An exposed phenylalanine, the site's only aromatic residue, marks the surface where this nanobody meets the S1 motif domain of Synechocystis small ribosomal subunit protein bS1A. No experiment stands behind the structures or binding outcomes here; all are predictions.

Target: DATVRSNVFATNRGGALVRIEGLRGFIPGSHISAREAKEDLVGEDLPLKFLEVDEERNRLVLSHR

Starting nanobody: QVQLQESGGGLVQPGGSLRLSCAASGFTLSDNLMYWVRQAPEKGLEWVSTIMGKSGNTYYADSVKGRFTVSRDNAKNTLYLQMNSLKPEDAAQYYCAKLARTSTGDNKHYRGQGTQVTVSS

Computed backbone of the complex, before any changes:
């Protein structure tokens, strides 16, 4: 499975917000390791799995396992 | 103005192949994330494949991995989807799409009119 490197710039109640080649993406909280607080990811460049393009929510959806 | 025009759909037998094309105008294809989505009758949109703009890295839905290949020809400003080993469940209207950043920093989706793929014996 290919990954994409992405910068985490913020969090919200549902997960973490990332930037990918200038576009906004989203890591759902359920796809963040239970060992990590999502707020600690802010500022990190992470290798993420590309899950889907969610047109309804205007988001790229990614996973941090 | 952004325009996307899909072509290459048709009727194939199970196990067959098709190559879809998407001619883009009004923007540089290699500067943008491009993707394919599909919609079967009475179903929602299903993401199929993505090619990243600058890196050119490709990503696929699990249902098509190993069978479909997304690619592009930047000189022709054209996106392709090579579909091999087609199955009845692949039958759908296929849309070429662009994801771009608006001036306010939000994402915006652009889609073409689609091209129909039918898989039947």
């Amino acid at each position: 499975d290919a990954t994409v490197r992405s910068n985490v710039f913020a969090t919200n109640r549902g997960g973490a917000l990332v930037r990918i080649e200038g576009l906004r993406g989203f890591i759902p909280g359920s796809h963040i390791s239970a060992r990590e607080a999502k707020e600690d990811l802010v500022g990190e460049d992470l290798p993420l799995k590309f899950l889907e393009v969610d047109e309804e929510r205007n988001r790229l959806v990614l996973s941090h396992r | 103005q952004v325009q996307l025009q899909e072509s290459g759909g048709g009727l194939v037998q199970p196990g067959g192949s098709l190559r879809l094309s998407c001619a883009a105008s009004g923007f540089t294809l290699s500067d943008n994330l491009m993707y394919w989505v599909r919609q079967a009758p009475e179903k929602g949109l299903e993401w199929v494949s993505t090619i990243m703009g600058k890196s050119g890295n490709t990503y696929y839905a699990d249902s098509v991995k190993g069978r479909f290949t997304v690619s592009r020809d930047n000189a022709k400003n054209t996106l392709y989807l090579q579909m091999n080993s087609l199955k009845p469940e692949d039958a759908a209207q296929y849309y070429c799409a662009k994801l771009a950043r608006t001036s306010t920093g939000d994402n915006k989706h652009y889609r073409g009119q689609g091209t129909q793929v039918t898989v039947s014996s």

Numbering is sequential along each chain, not an antibody scheme. Mutations are always in the binder, and target residues are marked as such. Each round modifies the baseline, the best design so far.

## Round 1

Q: Leu33 touches target Leu23 and Leu60, Tyr35 touches target Val53 and hydrogen-bonds to Glu55, and Thr50 meets target Phe50. Is binding lower or higher with phenylalanine in place of both Leu33 and Tyr35, and serine in place of Thr50?

A: Lower, by prediction, with no reliable binding geometry. Phenylalanine lacks Tyr35's hydrogen-bonding hydroxyl, one possible cause.

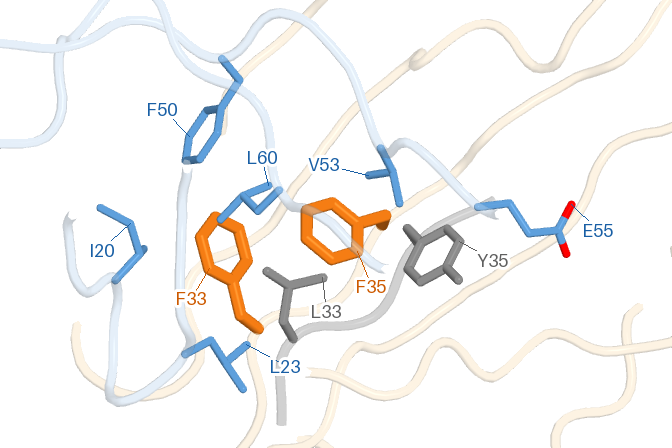
Phenylalanines (orange) in place of Leu33 and Tyr35 (gray), near target Leu23, Val53, Glu55 and Leu60 (blue). These views use one predicted model apiece and draw its polar contacts as dashes; some don't hold up in repeat predictions, and the text doesn't count them.

## Round 2

Q: In CDR2, Tyr59 covers target Ala2, Thr3, Val4 and Phe50; in CDR3, Leu99 touches target Leu23 and Leu60. Would aspartate in place of Tyr59 and phenylalanine in place of Leu99 mature affinity?

A: No, predicted affinity erodes sharply. The complex is uncertain, but charge and extra bulk may suit these nonpolar patches poorly.

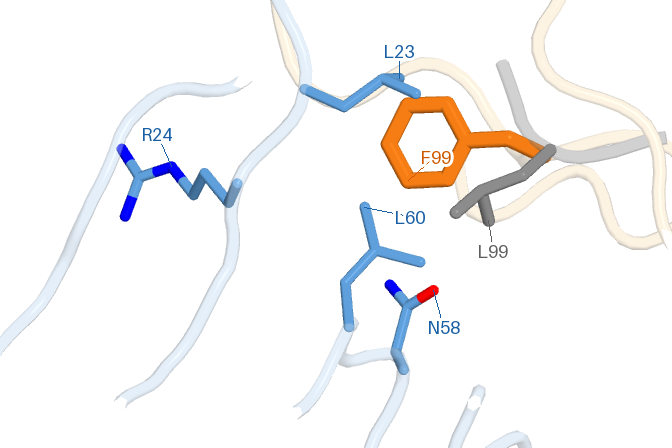
Phenylalanine in place of Leu99, overlaid on the baseline pose near target Leu23 and Leu60.

## Round 3

Q: Tyr35 bonds to target Glu55, which Ala97 grazes; Gly53's backbone bonds to target Glu21. Do tryptophan in place of Tyr35, aspartate in place of Gly53 and serine in place of Ala97 disrupt association?

A: Yes, modelled association weakens. Trp35 and Ser97 both hydrogen-bond to target Glu55, but Asp53 probably repels target Glu21, and Tyr59 loses target Thr3.

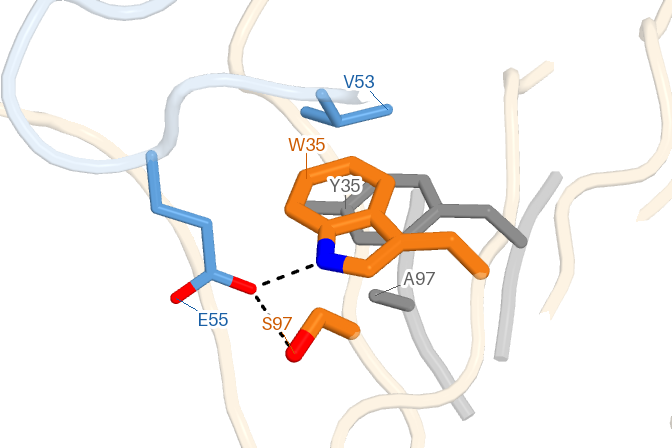
Tryptophan in place of Tyr35 and serine in place of Ala97, near target Val53 and Glu55.

## Round 4

Q: Tyr35 bonds to target Glu55, Leu99 touches the target leucines, and Asn107 bonds to target backbone at Arg24 and Asn58. What is the impact of phenylalanine in place of Tyr35, arginine in place of Leu99 and histidine in place of Asn107?

A: Strongly negative, as computed, and no convincing complex emerges. Burying arginine against leucines could contribute.

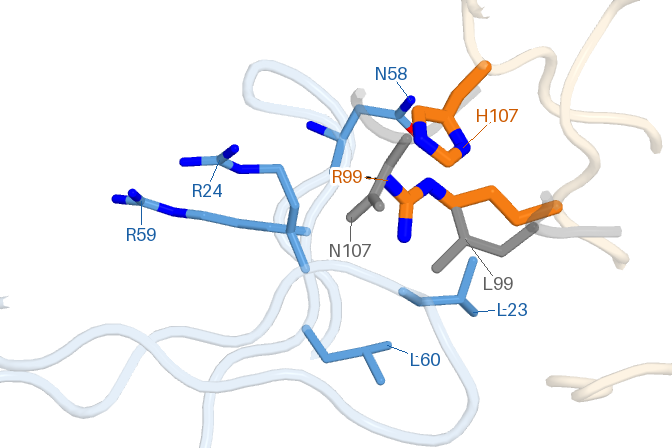
Histidine in place of Asn107 and arginine in place of Leu99, near target Leu23, Arg24 and Asn58.

## Round 5

Q: Tyr35 rests on target Val53, and Asn107 on target Arg24. With lysine in place of Tyr35 and glutamate in place of Asn107, do we lose affinity?

A: Yes, predicted affinity falls steeply, leaving the binder's placement uncertain. Complementary charges nearby apparently cannot replace ring packing and amide hydrogen bonds.

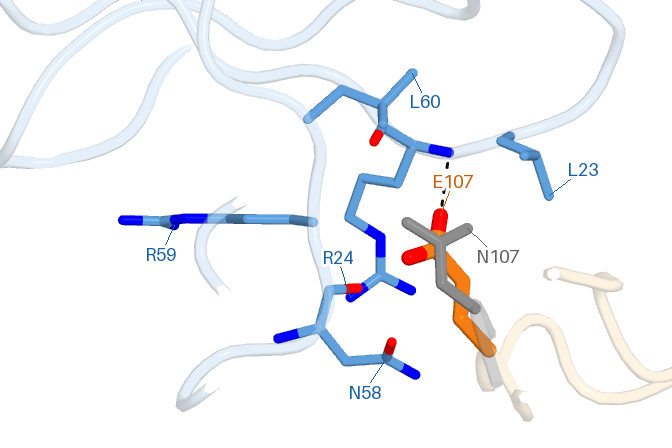
Glutamate in place of Asn107, near target Arg24 and Asn58.

## Round 6

Q: Met52 touches target Glu21; Tyr59 spans the target's N-terminus and Phe50. Is binding lower or higher with leucine in place of Met52 and valine in place of Tyr59?

A: Higher, by prediction, and both carry forward. Leu52 meets target Val4, Val59 keeps target Ala2 and Phe50, and framework Val37 and Leu45 reach target Glu55. Better packing may outweigh hydrogen bonds lost by Ser55 and Asn107.

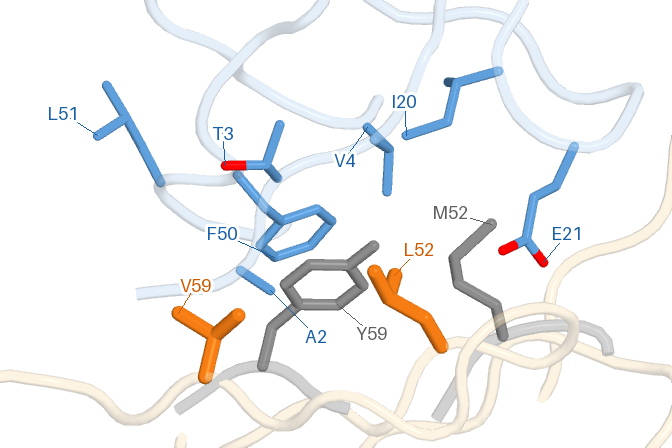
Valine in place of Tyr59 and leucine in place of Met52, near target Val4, Glu21 and Phe50.

## Round 7

Q: Gly53's backbone bonds to target Glu21, Val59 touches target Ala2 and Phe50, and Ala100 grazes target Leu23. Would histidine in place of Gly53, methionine in place of Val59 and isoleucine in place of Ala100 mature affinity?

A: Yes, computed affinity matures, and all three join the baseline. His53 adds packing and a hydrogen bond at target Glu21, while Leu52 shifts onto target Ile20 and Glu21, plausibly tightening CDR2's hold. Met59 touches target Phe50; Ile100 remains peripheral.

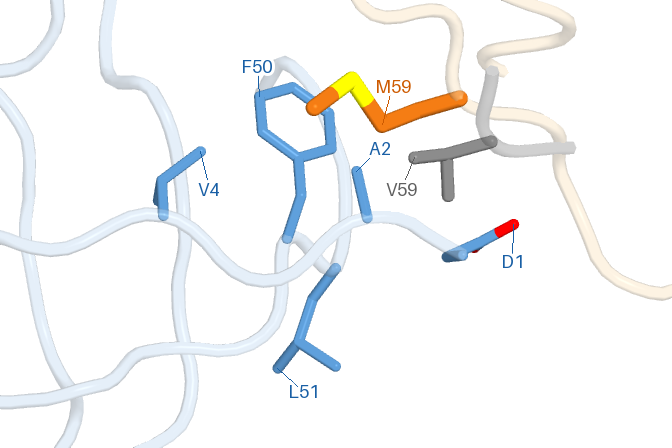
Methionine in place of Val59, near target Ala2 and Phe50.

## Round 8

Q: Ile100 skims target Leu23, and Gly105's backbone bonds to target Arg24. Do aspartate in place of Ile100 and glutamate in place of Gly105 disrupt association?

A: Yes, severely, in the model. Asp100 only brushes target Asn58, Glu105 finds no lasting partner, and Asp106 loses its salt bridge to target Arg24. The clustered acids may reshape CDR3.

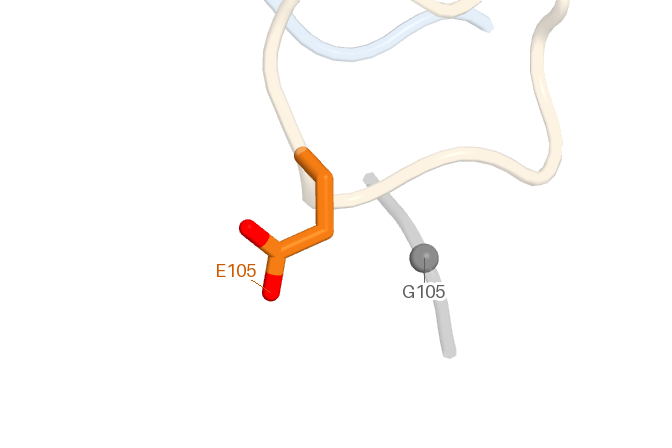
Glutamate in place of Gly105, with the old binder overlaid on the new pose and no target residue nearby.

## Round 9

Q: Tyr35 engages target Val53 and Glu55; Ala97 scarcely reaches the latter. How do isoleucine in place of Tyr35 and glycine in place of Ala97 affect binding?

A: Very negatively, by prediction, with no dependable arrangement. Isoleucine cannot supply tyrosine's hydrogen bond, and glycine may loosen CDR3's base.

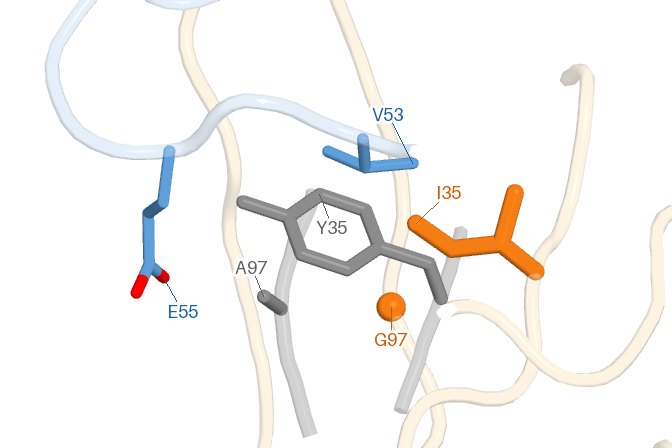
Isoleucine in place of Tyr35 and glycine in place of Ala97, near target Val53 and Glu55.

## Round 10

Q: Met59 touches target Phe50, Ile100 skims target Leu23, and His109 contacts target Glu55 and Asn58. With tyrosine in place of Met59, alanine in place of Ile100 and lysine in place of His109, do we lose affinity?

A: No, we gain predicted affinity, and this becomes the baseline. Tyr59 covers target Asp1, Ala2 and Phe50, while Ala100 stays marginal. New bonds from Tyr59 and Lys109 to target backbone, at Ala2 and Glu55 respectively, probably help.

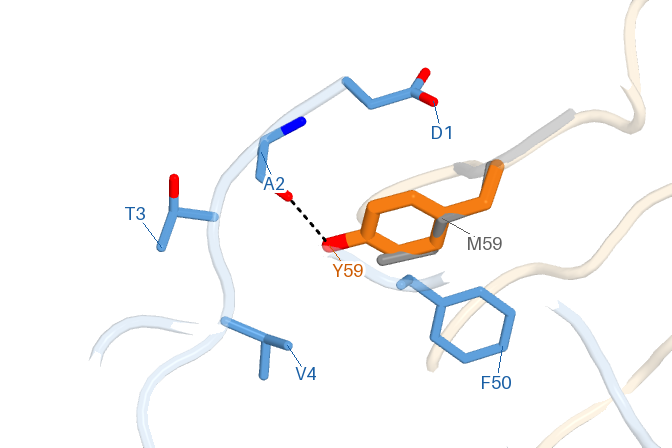
Tyrosine in place of Met59, near target Asp1, Ala2 and Phe50.

## Round 11

Q: Tyr35, Ser55 and Tyr59 hydrogen-bond to target Glu55, Glu21 and Ala2, respectively. Is binding lower or higher with threonine in place of Tyr35, aspartate in place of Ser55 and phenylalanine in place of Tyr59?

A: Much lower, as modelled. Thr35 hardly reaches target Val53, Asp55 faces like-charged target Glu21, and Phe59 packs without hydrogen bonding. Each could contribute.

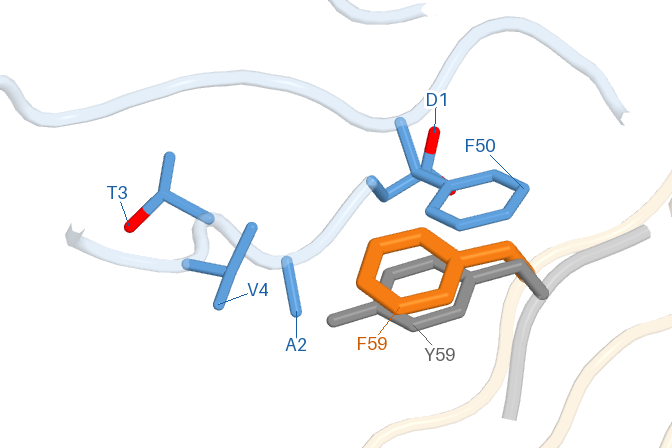
Phenylalanine in place of Tyr59, near target Ala2 and Phe50.

## Round 12

Q: Lys54 contacts target Glu21, Tyr59 covers target Asp1, Ala2 and Phe50, and Ala97 grazes target Glu55. Would arginine in place of both Lys54 and Tyr59, plus glycine in place of Ala97, mature affinity?

A: No, expected affinity erodes. The arginines preserve most contacts, but Gly97 has none, Leu52 leaves target Ile20, and Leu99 leaves target Leu23, suggesting poorer hydrophobic packing.

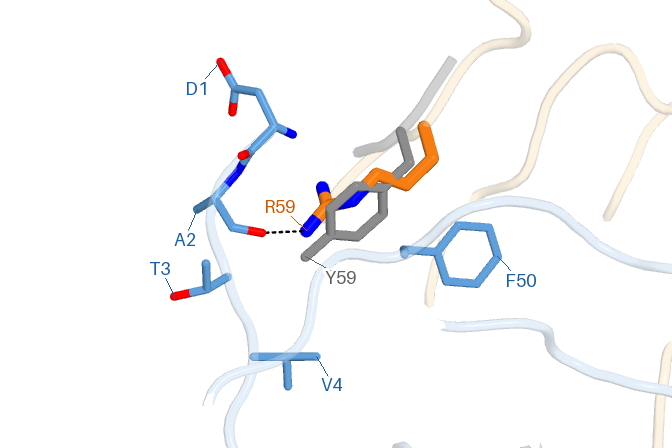
Arginine in place of Tyr59, near target Ala2 and Phe50.

## Round 13

Q: Tyr35 lies against target Val53, Tyr59 against target Phe50, and Leu99 against target Leu23, Asn58 and Leu60. Do histidine in place of Tyr35, arginine in place of Tyr59 and glutamate in place of Leu99 disrupt association?

A: Yes, predicted association suffers greatly, and no clear orientation remains. Desolvating glutamate beside leucines is a plausible cost.

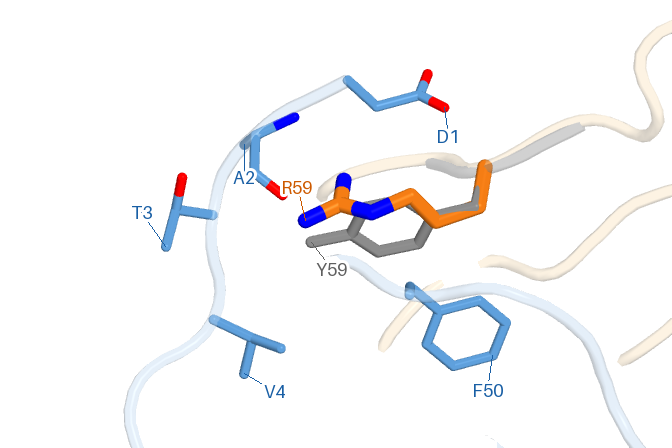
Arginine in place of Tyr59, overlaid on the baseline pose near target Ala2 and Phe50.

## Round 14

Q: Leu52 and His53 meet target Glu21, and Leu99 the target leucines. What is the impact of tyrosine in place of each?

A: Strongly negative, as computed. No trustworthy complex results, though three larger side chains may overcrowd the interface.

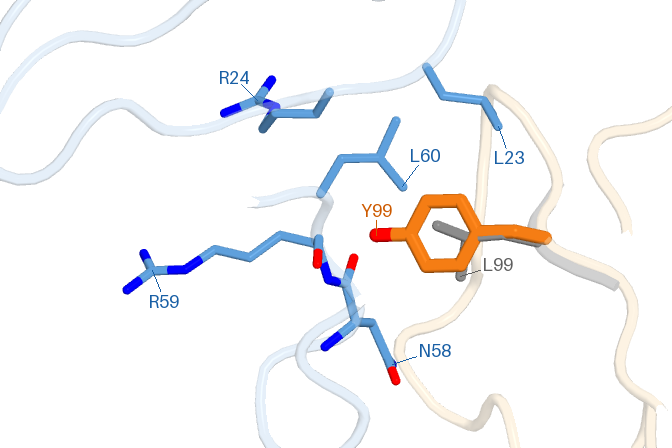
Tyrosine in place of Leu99, overlaid on the baseline pose near target Leu23 and Leu60.

## Round 15

Q: Tyr59 bonds to target Ala2, Gly105 brushes target Arg24, and Lys109 bonds to target Glu55 and Asn58. With phenylalanine in place of Tyr59, glutamate in place of Gly105 and arginine in place of Lys109, do we lose affinity?

A: Yes, modelled affinity drops sharply. Phe59 lacks the hydrogen bond, Arg109 trades target Asn58 for Glu56, and Glu105 has no steady partner. Leu99 and Asn107 also lose contacts, again suggesting a disturbed CDR3.

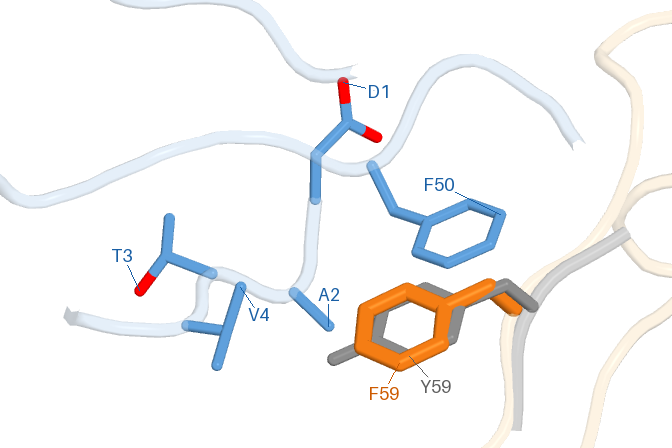
Phenylalanine in place of Tyr59, near target Asp1, Ala2 and Phe50.

## Round 16

Q: Met34 has no stable target contact; His53 and Ser55 bond to target Glu21. Is binding lower or higher with valine in place of Met34, glycine in place of His53 and threonine in place of Ser55?

A: Neither; predicted binding is essentially the same, so the baseline stays. Val34 remains uninvolved, while Gly53 and Thr55 keep backbone bonds to target Glu21, which may suffice.

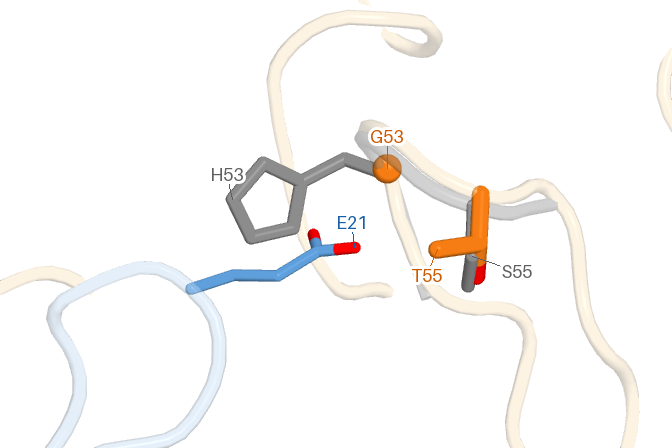
Glycine in place of His53 and threonine in place of Ser55, near target Glu21.

## Round 17

Q: His53 and Lys54 contact target Glu21; Lys109 contacts target Glu55 and Asn58. Would glycine in place of His53, serine in place of Lys54 and arginine in place of Lys109 mature affinity?

A: No, computed affinity stays flat, and none is kept. Ser54 hydrogen-bonds to target Glu21 and Arg109 salt-bridges target Glu55, perhaps offsetting lost CDR2 packing.

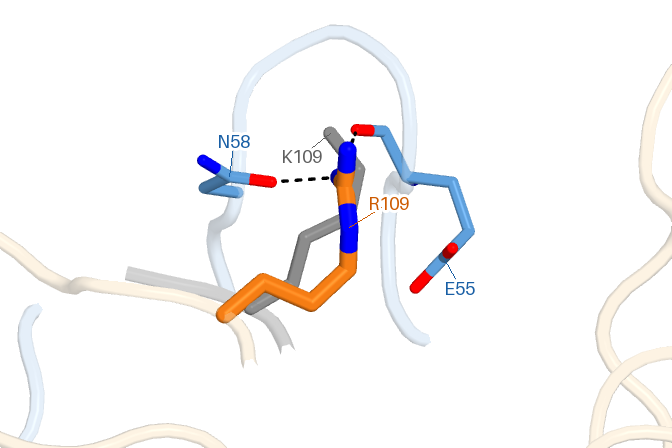
Arginine in place of Lys109, near target Glu55 and Asn58.

## Round 18

Q: Ser55 bonds to target Glu21, Leu99 touches both target leucines, and Lys109 bonds to target Glu55 and Asn58. Does asparagine in place of both Ser55 and Leu99, with histidine in place of Lys109, disrupt association?

A: Yes, heavily, by prediction. Asn55 only grazes target Glu21, Asn99 retains just target Leu23, and His109 touches target Glu55 without hydrogen bonding. These losses probably add up.

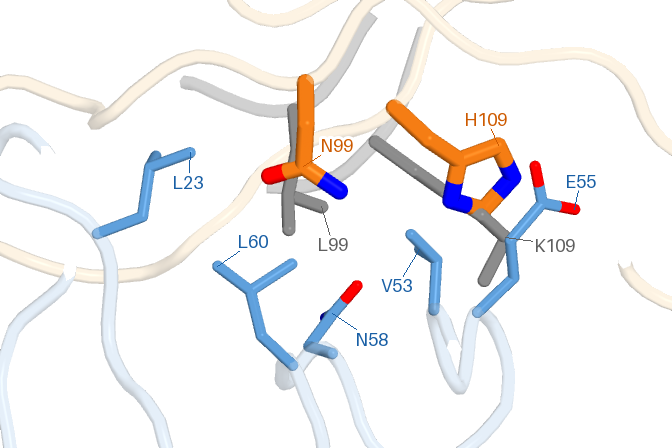
Asparagine in place of Leu99 and histidine in place of Lys109, near target Leu23, Glu55 and Leu60.

## What the target wants

The best design, from round 10, ranks far above the start in predicted binding. It carries leucine in place of Met52, histidine in place of Gly53 and lysine in place of His109.

Final nanobody: QVQLQESGGGLVQPGGSLRLSCAASGFTLSDNLMYWVRQAPEKGLEWVSTILHKSGNTYYADSVKGRFTVSRDNAKNTLYLQMNSLKPEDAAQYYCAKLARTSTGDNKKYRGQGTQVTVSS

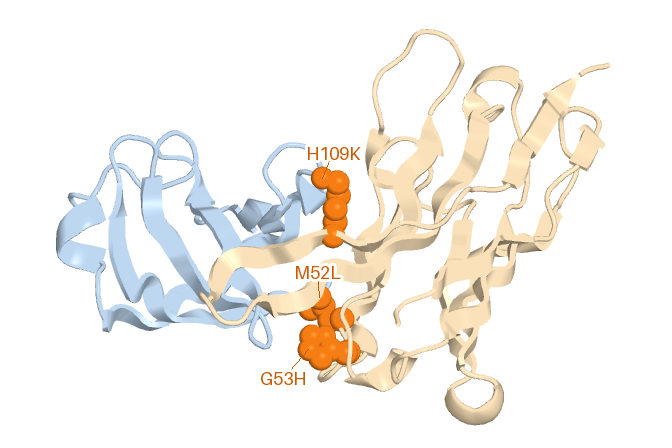
The final complex, with the target pale blue, the binder pale orange and side chains differing from the start as orange spheres.

The predictions favor a hydrophobic centre: Leu33 and Leu99 against target Leu23 and Leu60, and framework Trp47, never varied, along target Phe50 to Val53. Position 59 packs against target Phe50 as valine, methionine or tyrosine, with tyrosine also bonding to the target's N-terminal backbone.

Around this centre they favor hydrogen-bond donors: Tyr35 at target Glu55, lysine or possibly arginine at 109, and Asn107 against target backbone. CDR2 holds target Glu21 largely through its backbone, with Leu52 packing alongside, and tolerates some small side chains at 53 to 55.

Because the mutations come in groups, individual effects remain inferences. Still, the predictions disfavor variants that replace Tyr35, put aromatic or polar residues at 99, or add acids near target Glu21 or within CDR3.